Tuning a minibinder against an Enterobacterales prophage protein

The starting design is an 87-residue minibinder that lays its first and third helices, plus part of its first strand, against a mostly helical surface of the target, a prophage protein from Enterobacterales.

Target sequence: MSYEITIQQAANRADQANVTLLMLSKAIDDMDICDIETAVVMACDLVGSVAAWLIEEQAQREKAHA

Starting binder: MKIIIEFTPEEFSRLMSRAAKAFGGNISDEEAAERLVKKMNEADPEITVSFEKLDNGNVAFILESDKPPKEVVGFFFLFFLHFILNN

Predicted complex (target, then binder):
Amino acid sequence: MSYEITIQQAANRADQANVTLLMLSKAIDDMDICDIETAVVMACDLVGSVAAWLIEEQAQREKAHA
Amino acid sequence: MKIIIEFTPEEFSRLMSRAAKAFGGNISDEEAAERLVKKMNEADPEITVSFEKLDNGNVAFILESDKPPKEVVGFFFLFFLHFILNN
């Protein structure tokens, strides 16, 4: 088993990423470029964790059916 | 100067559910917003944050300050993210 995070953590990080992007969508016109970059990087890292969890879950489900 | 950031009821509820988690409890969206705004006003006394429900059902966060607009919005955004990411 090589999950870096739990399903609960993945679900939380997906929600965090979504809310981060929602806030960005409302505020971007009034934000400094450095703050925008910070928000994008934060969202990217959060989504990356979720994607990694999903890739491992796919592999485990395929192994279980083999 | 006065900046208004407006959210639909669904957007407001989603954001305040995250803020409520940071405050450790089952609290209403309005109470979560009140506590969040109180924390923001304590963190930077040069920025006044409030919110109100509009007639169309949307919720407006109102930011008042003599600071440049980008500093005010950056404060609001990053302070809010602090609460979201610490859950």

All structures and changes in binding here come from computation, not measurement. Every substitution is in the binder, and each mutant is built on the running best, initially the starting design.

The first mutant is E to W at position 11, in the first helix, where glutamate touches target L22 and forms a salt bridge with target K26. Predicted binding drops sharply. No reliable bound arrangement emerges, so the lost charge pair and the added bulk are only plausible causes.

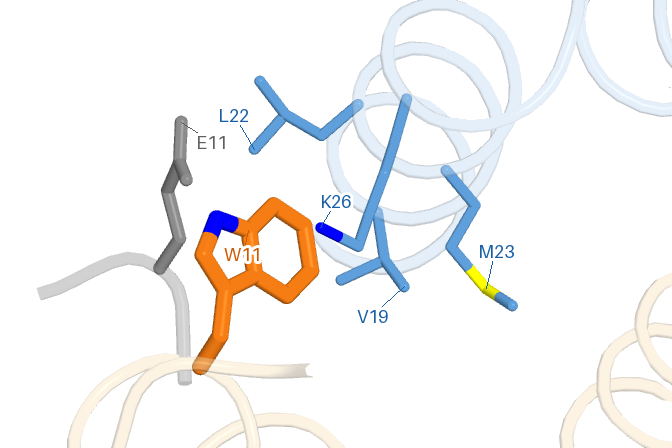
E to W at position 11 near target L22 and K26, with the old side chain gray, the new one orange and target residues blue. These views use one predicted model apiece and draw its polar contacts as dashes; some don't hold up in repeat predictions, and the text doesn't count them.

Next is K to W at position 70, in the third helix, where lysine rests against target M31 and D32. If tested, it is expected to come out level with the running best. Tryptophan keeps only the target D32 contact, so the large ring apparently finds little extra to bury.

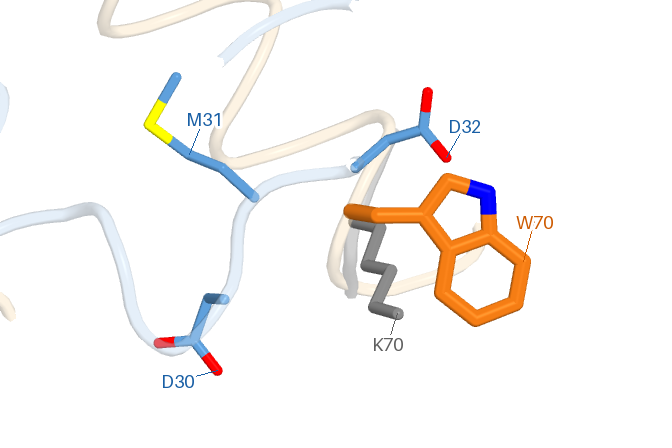
K to W at position 70, with target D30, M31 and D32.

R to Y at position 18 replaces a first-helix arginine that hydrogen-bonds to the target's N12, pairs with its D15 and touches its Q16 and V19. The predicted effect is that binding gets neither stronger nor weaker. Tyrosine hydrogen-bonds to target D15 and the target Q16 backbone, which may make up for the salt bridge.

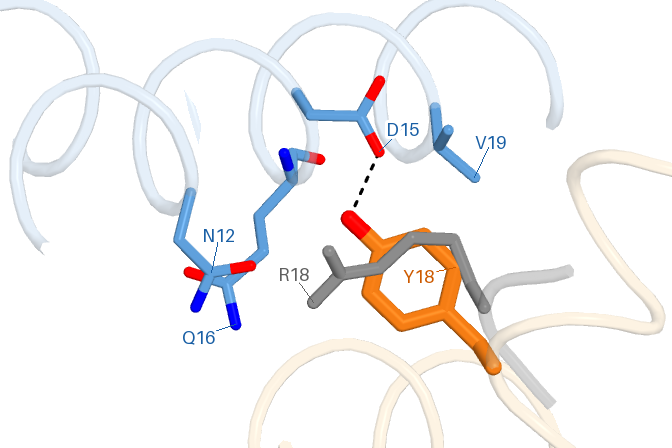
R to Y at position 18, with target N12, D15, Q16 and V19.

One mutant combines E to P at position 11, R to I at 14, V to A at 73 and F to M at 80. On the target, the old residues meet L22 and K26, N18, D30, and M23, respectively. Versus the running best, this is predicted to be a far weaker binder. It has no trustworthy modelled placement. Proline could disturb the first helix, but no substitution can be singled out.

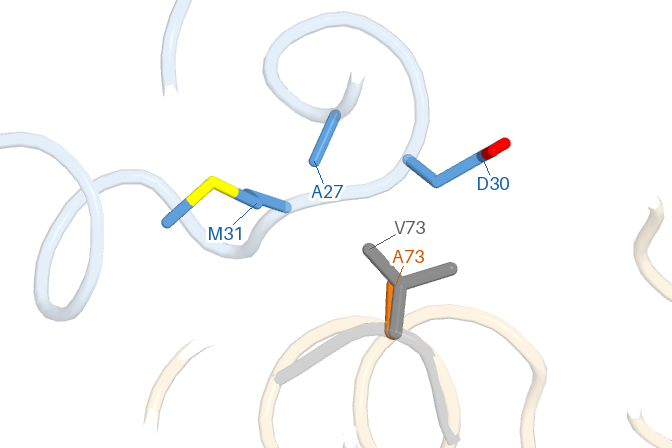
V to A at position 73, with target A27, D30 and M31.

E to R at position 6 reverses the charge of a strand residue whose backbone hydrogen-bonds to target K26. Computed binding stays put. The bond survives, presumably because it does not depend on the side chain.

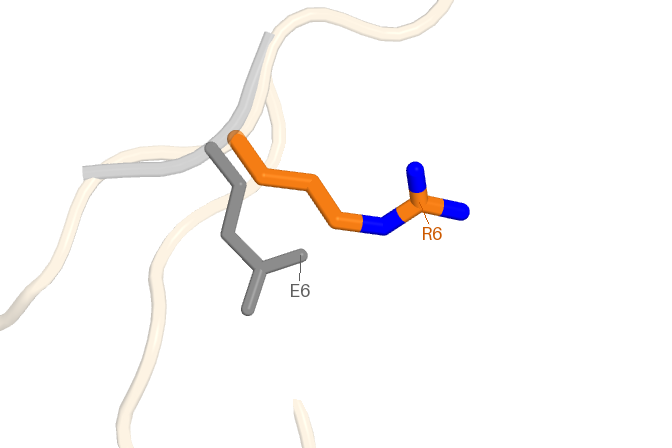
E to R at position 6, with no target residue near enough to show.

F to L at position 77 shrinks a third-helix side chain lying among target M23, L24, M31 and A39. This mutant is expected to come out ahead, and it becomes the running best. Leucine gives up target A39, while binder L78 now reaches target T38 and binder F80 reaches target V19. Less bulk may let the helix settle more closely.

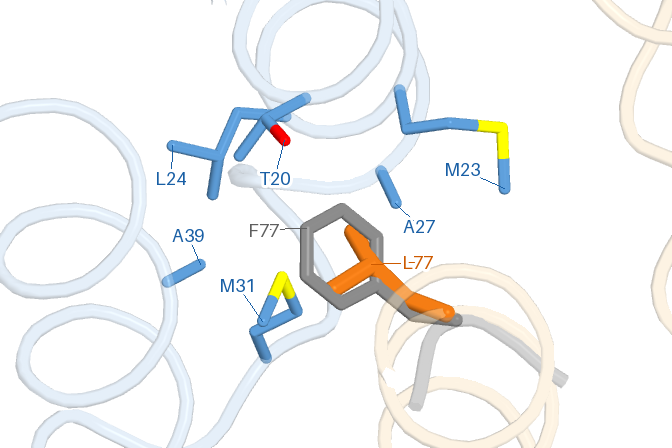
F to L at position 77, with target M23, L24, M31 and A39.

L to W at position 15 enlarges a first-helix residue touching target V19, L22 and M23. The modelled effect is weaker binding. Tryptophan retains only target M23, suggesting that the ring fits this hydrophobic patch poorly.

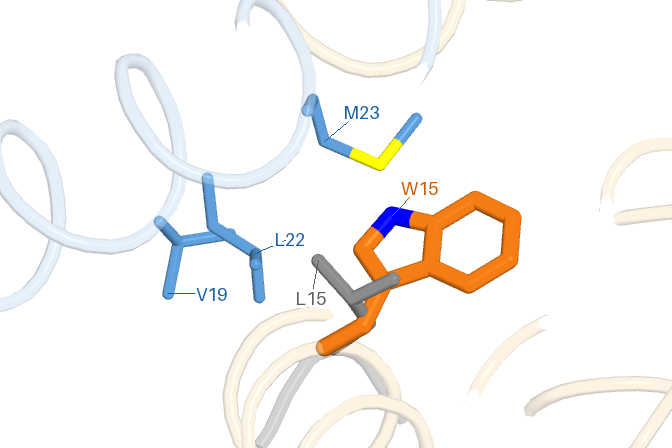
L to W at position 15, with target V19, L22 and M23.

Next come I to L at position 3, K to E at 21, D to K at 66 and L to F at 77. Binder I3 and the loop residue D66 have no lasting target contact, binder K21 hydrogen-bonds to target N12, and binder L77 touches target M23, L24 and M31. Versus the running best, predicted binding is much weaker. Phenylalanine regains target A39, but glutamate only grazes target N12, and binder R18 and I84 lose contacts with target Q16. Undoing the leucine probably contributes, though the other substitutions may too.

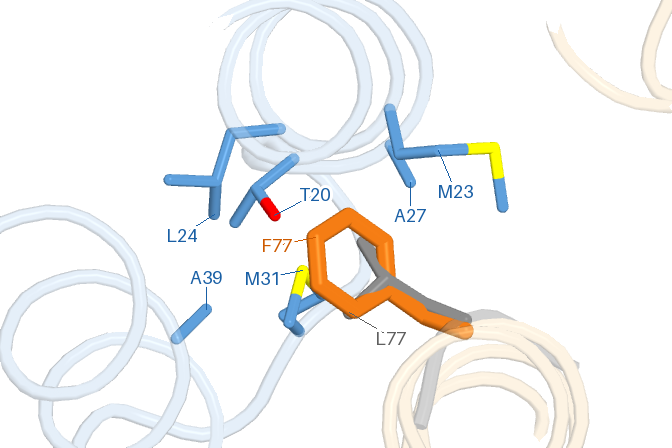
L to F at position 77, with target M23, L24, M31 and A39.

H to I at position 82 alters a third-helix residue that just brushes target M42. Predicted binding holds steady. Isoleucine also only brushes it, so the extra hydrophobic surface seems to go unused.

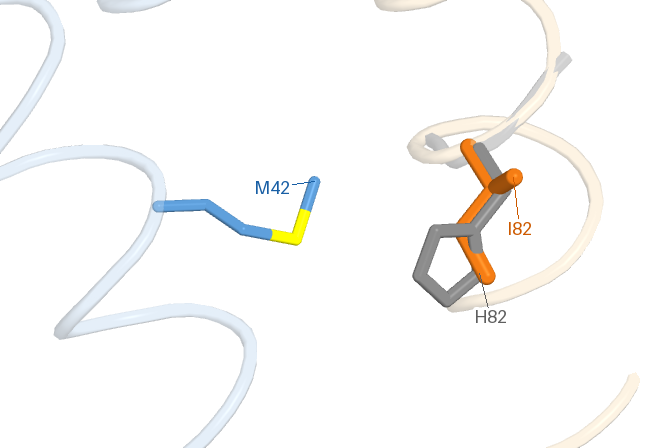
H to I at position 82, with target M42.

Another mutant carries F to A at position 7, E to M at 11, F to Y at 76 and H to F at 82. Binder F7 and F76 lie against target M23, binder F7 and E11 engage target K26, and binder H82 skims target M42. If tested, it is expected to fall far behind the running best. The complex cannot be modelled with confidence. Losing both a ring and a charge beside target K26 is a possible, unisolated cause.

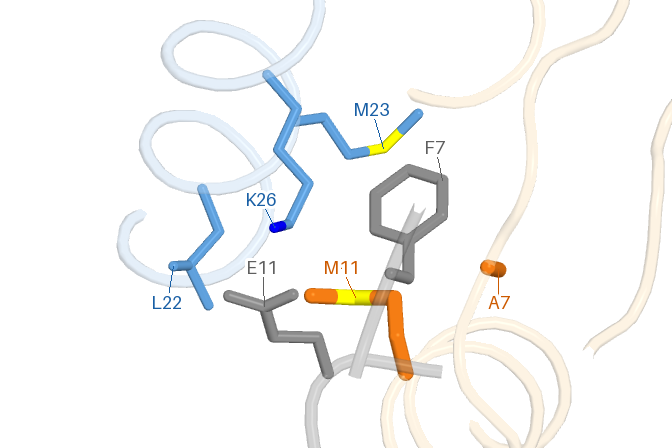
E to M at position 11 and F to A at position 7, with target L22, M23 and K26.

R to D at position 14 replaces a first-helix arginine that forms a salt bridge with target D15 and a hydrogen bond with target N18. The predicted effect is much weaker binding. Aspartate loses both and scarcely reaches target V19. It is probably too short, and its negative charge may repel target D15.

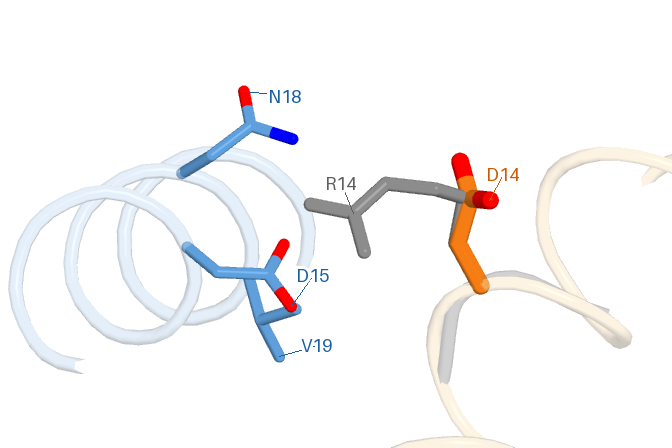
R to D at position 14, with target D15, N18 and V19.

K to P at position 70 removes a lysine currently resting on target M31. Versus the running best, this is modelled as an equally good binder. Proline makes only glancing contact around the target's D30 to D32 loop. Like the tryptophan result, this suggests the side chain matters little, and proline is often tolerated near a helix's start.

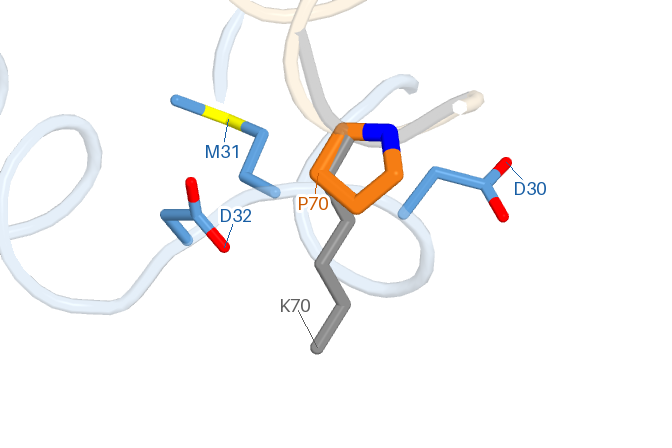
K to P at position 70, with target D30, M31 and D32.

L to V at position 77 shortens the side chain facing target M23, L24 and M31. Predicted binding rises greatly, making this the running best. Valine keeps target M23 and M31, while binder L81 picks up target A39. The progression from phenylalanine through leucine to valine suggests that a compact residue here helps its neighbours fit.

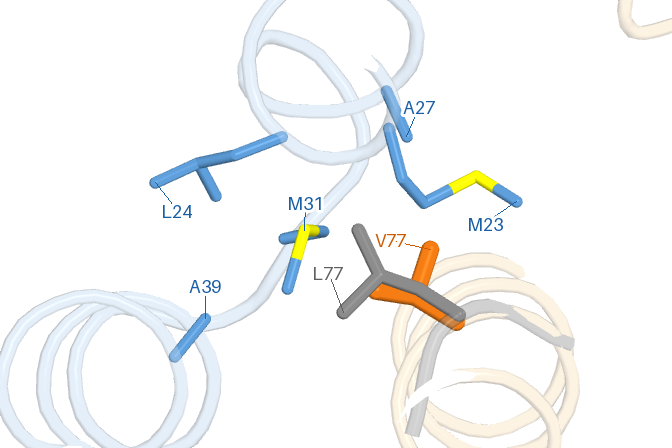
L to V at position 77, with target M23, L24, M31 and A39.

L to A at position 15 trims the leucine touching target V19, L22 and M23. It is expected to finish level with the running best, which stays unchanged. Alanine hardly reaches the target, but binder R14 now touches target L22 and binder L81 touches target M23. Neighbours may cover a gap here more easily than they accommodate tryptophan.

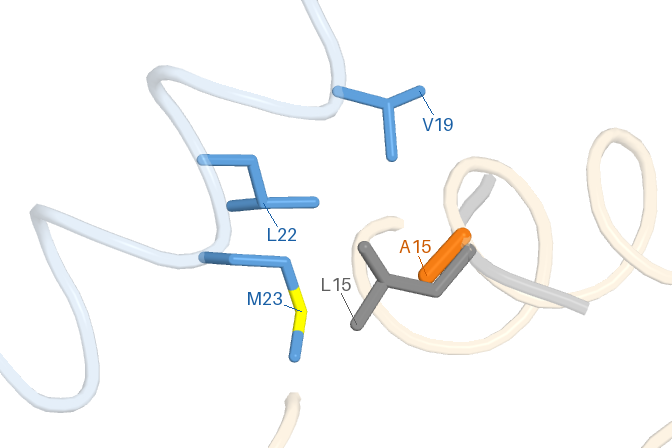
L to A at position 15, with target V19, L22 and M23.

R to K at position 14 comes with K to I at 70, L to I at 78 and I to V at 84. On the target, the old residues engage D15 and N18, M31 and D32, D35 and T38, and Q16 and V19, respectively. The computed effect is weaker binding. Most of these contacts persist, but binder V84 loses the backbone hydrogen bond to target Q16 and only skims target V19. That is a candidate explanation, though this substitution is never tried alone.

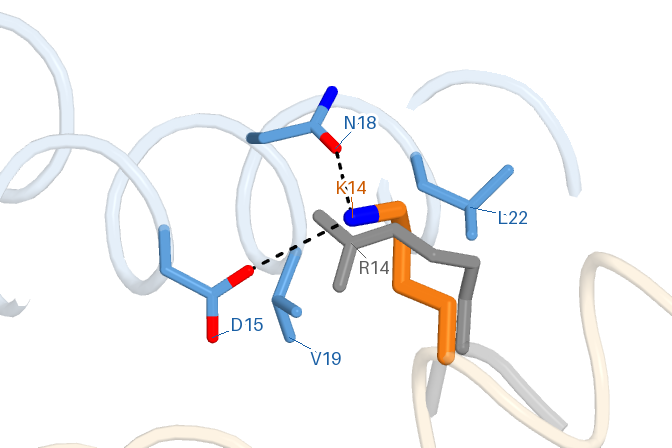
R to K at position 14, with target D15, N18 and V19.

R to Q at position 18 comes with P to K at 69, V to A at 72 and H to R at 82. Binder R18 engages target N12, D15, Q16 and V19. In the binder's third helix, P69 grazes target D30, V72 has no stable target contact, and H82 now rests on target M42. Versus the running best, this is predicted to be the stronger binder, and it is kept. Glutamine hydrogen-bonds to target N12, D15 and Q16, and lysine forms a salt bridge with target D30. Alanine still has no partner, and the new arginine only brushes target T38 and M42. The new polar contacts plausibly help, but the credit belongs to the group.

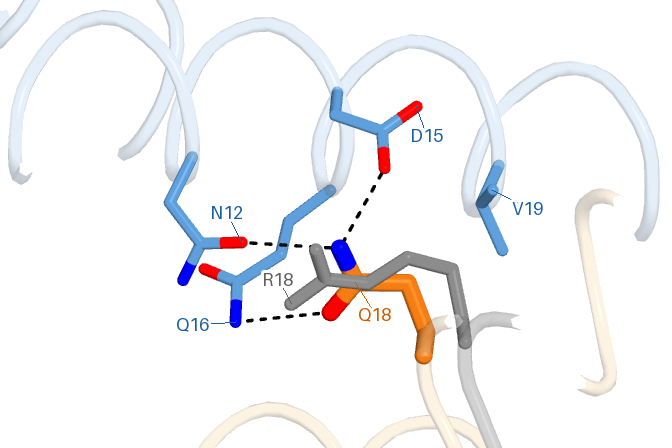
R to Q at position 18, with target N12, D15, Q16 and V19.

That mutant is the overall best, differing from the start by Q18, K69, A72, V77 and R82. Its interface is modelled with confidence, and its predicted binding is far stronger than the starting design's.

Final binder: MKIIIEFTPEEFSRLMSQAAKAFGGNISDEEAAERLVKKMNEADPEITVSFEKLDNGNVAFILESDKPKKEAVGFFVLFFLRFILNN

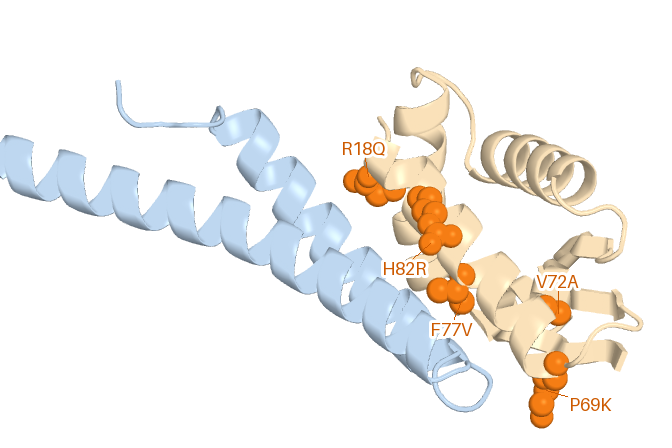
The final complex, with the target pale blue, the binder pale orange and side chains that differ from the start as orange spheres.

For this target, the predictions favor a hydrophobic centre with polar edges. Binder F7, F76, V77 and F80 gather around target M23, while binder L81 and L85 extend the patch toward target M42. The clearest preference is for a compact hydrophobic residue at position 77. At the edges, the favored design has an acid at 11 facing target K26, a base at 14 facing target D15, a hydrogen-bonding side chain at 18, and a backbone bond from binder I84 to target Q16. Lysine at 69 suits target D30, although its support comes only from a combined mutant. Position 70 is permissive, as are 6 and 82 in the single substitutions tried. The predictions argue against tryptophan at 11 or 15, aspartate at 14 and a return to phenylalanine at 77.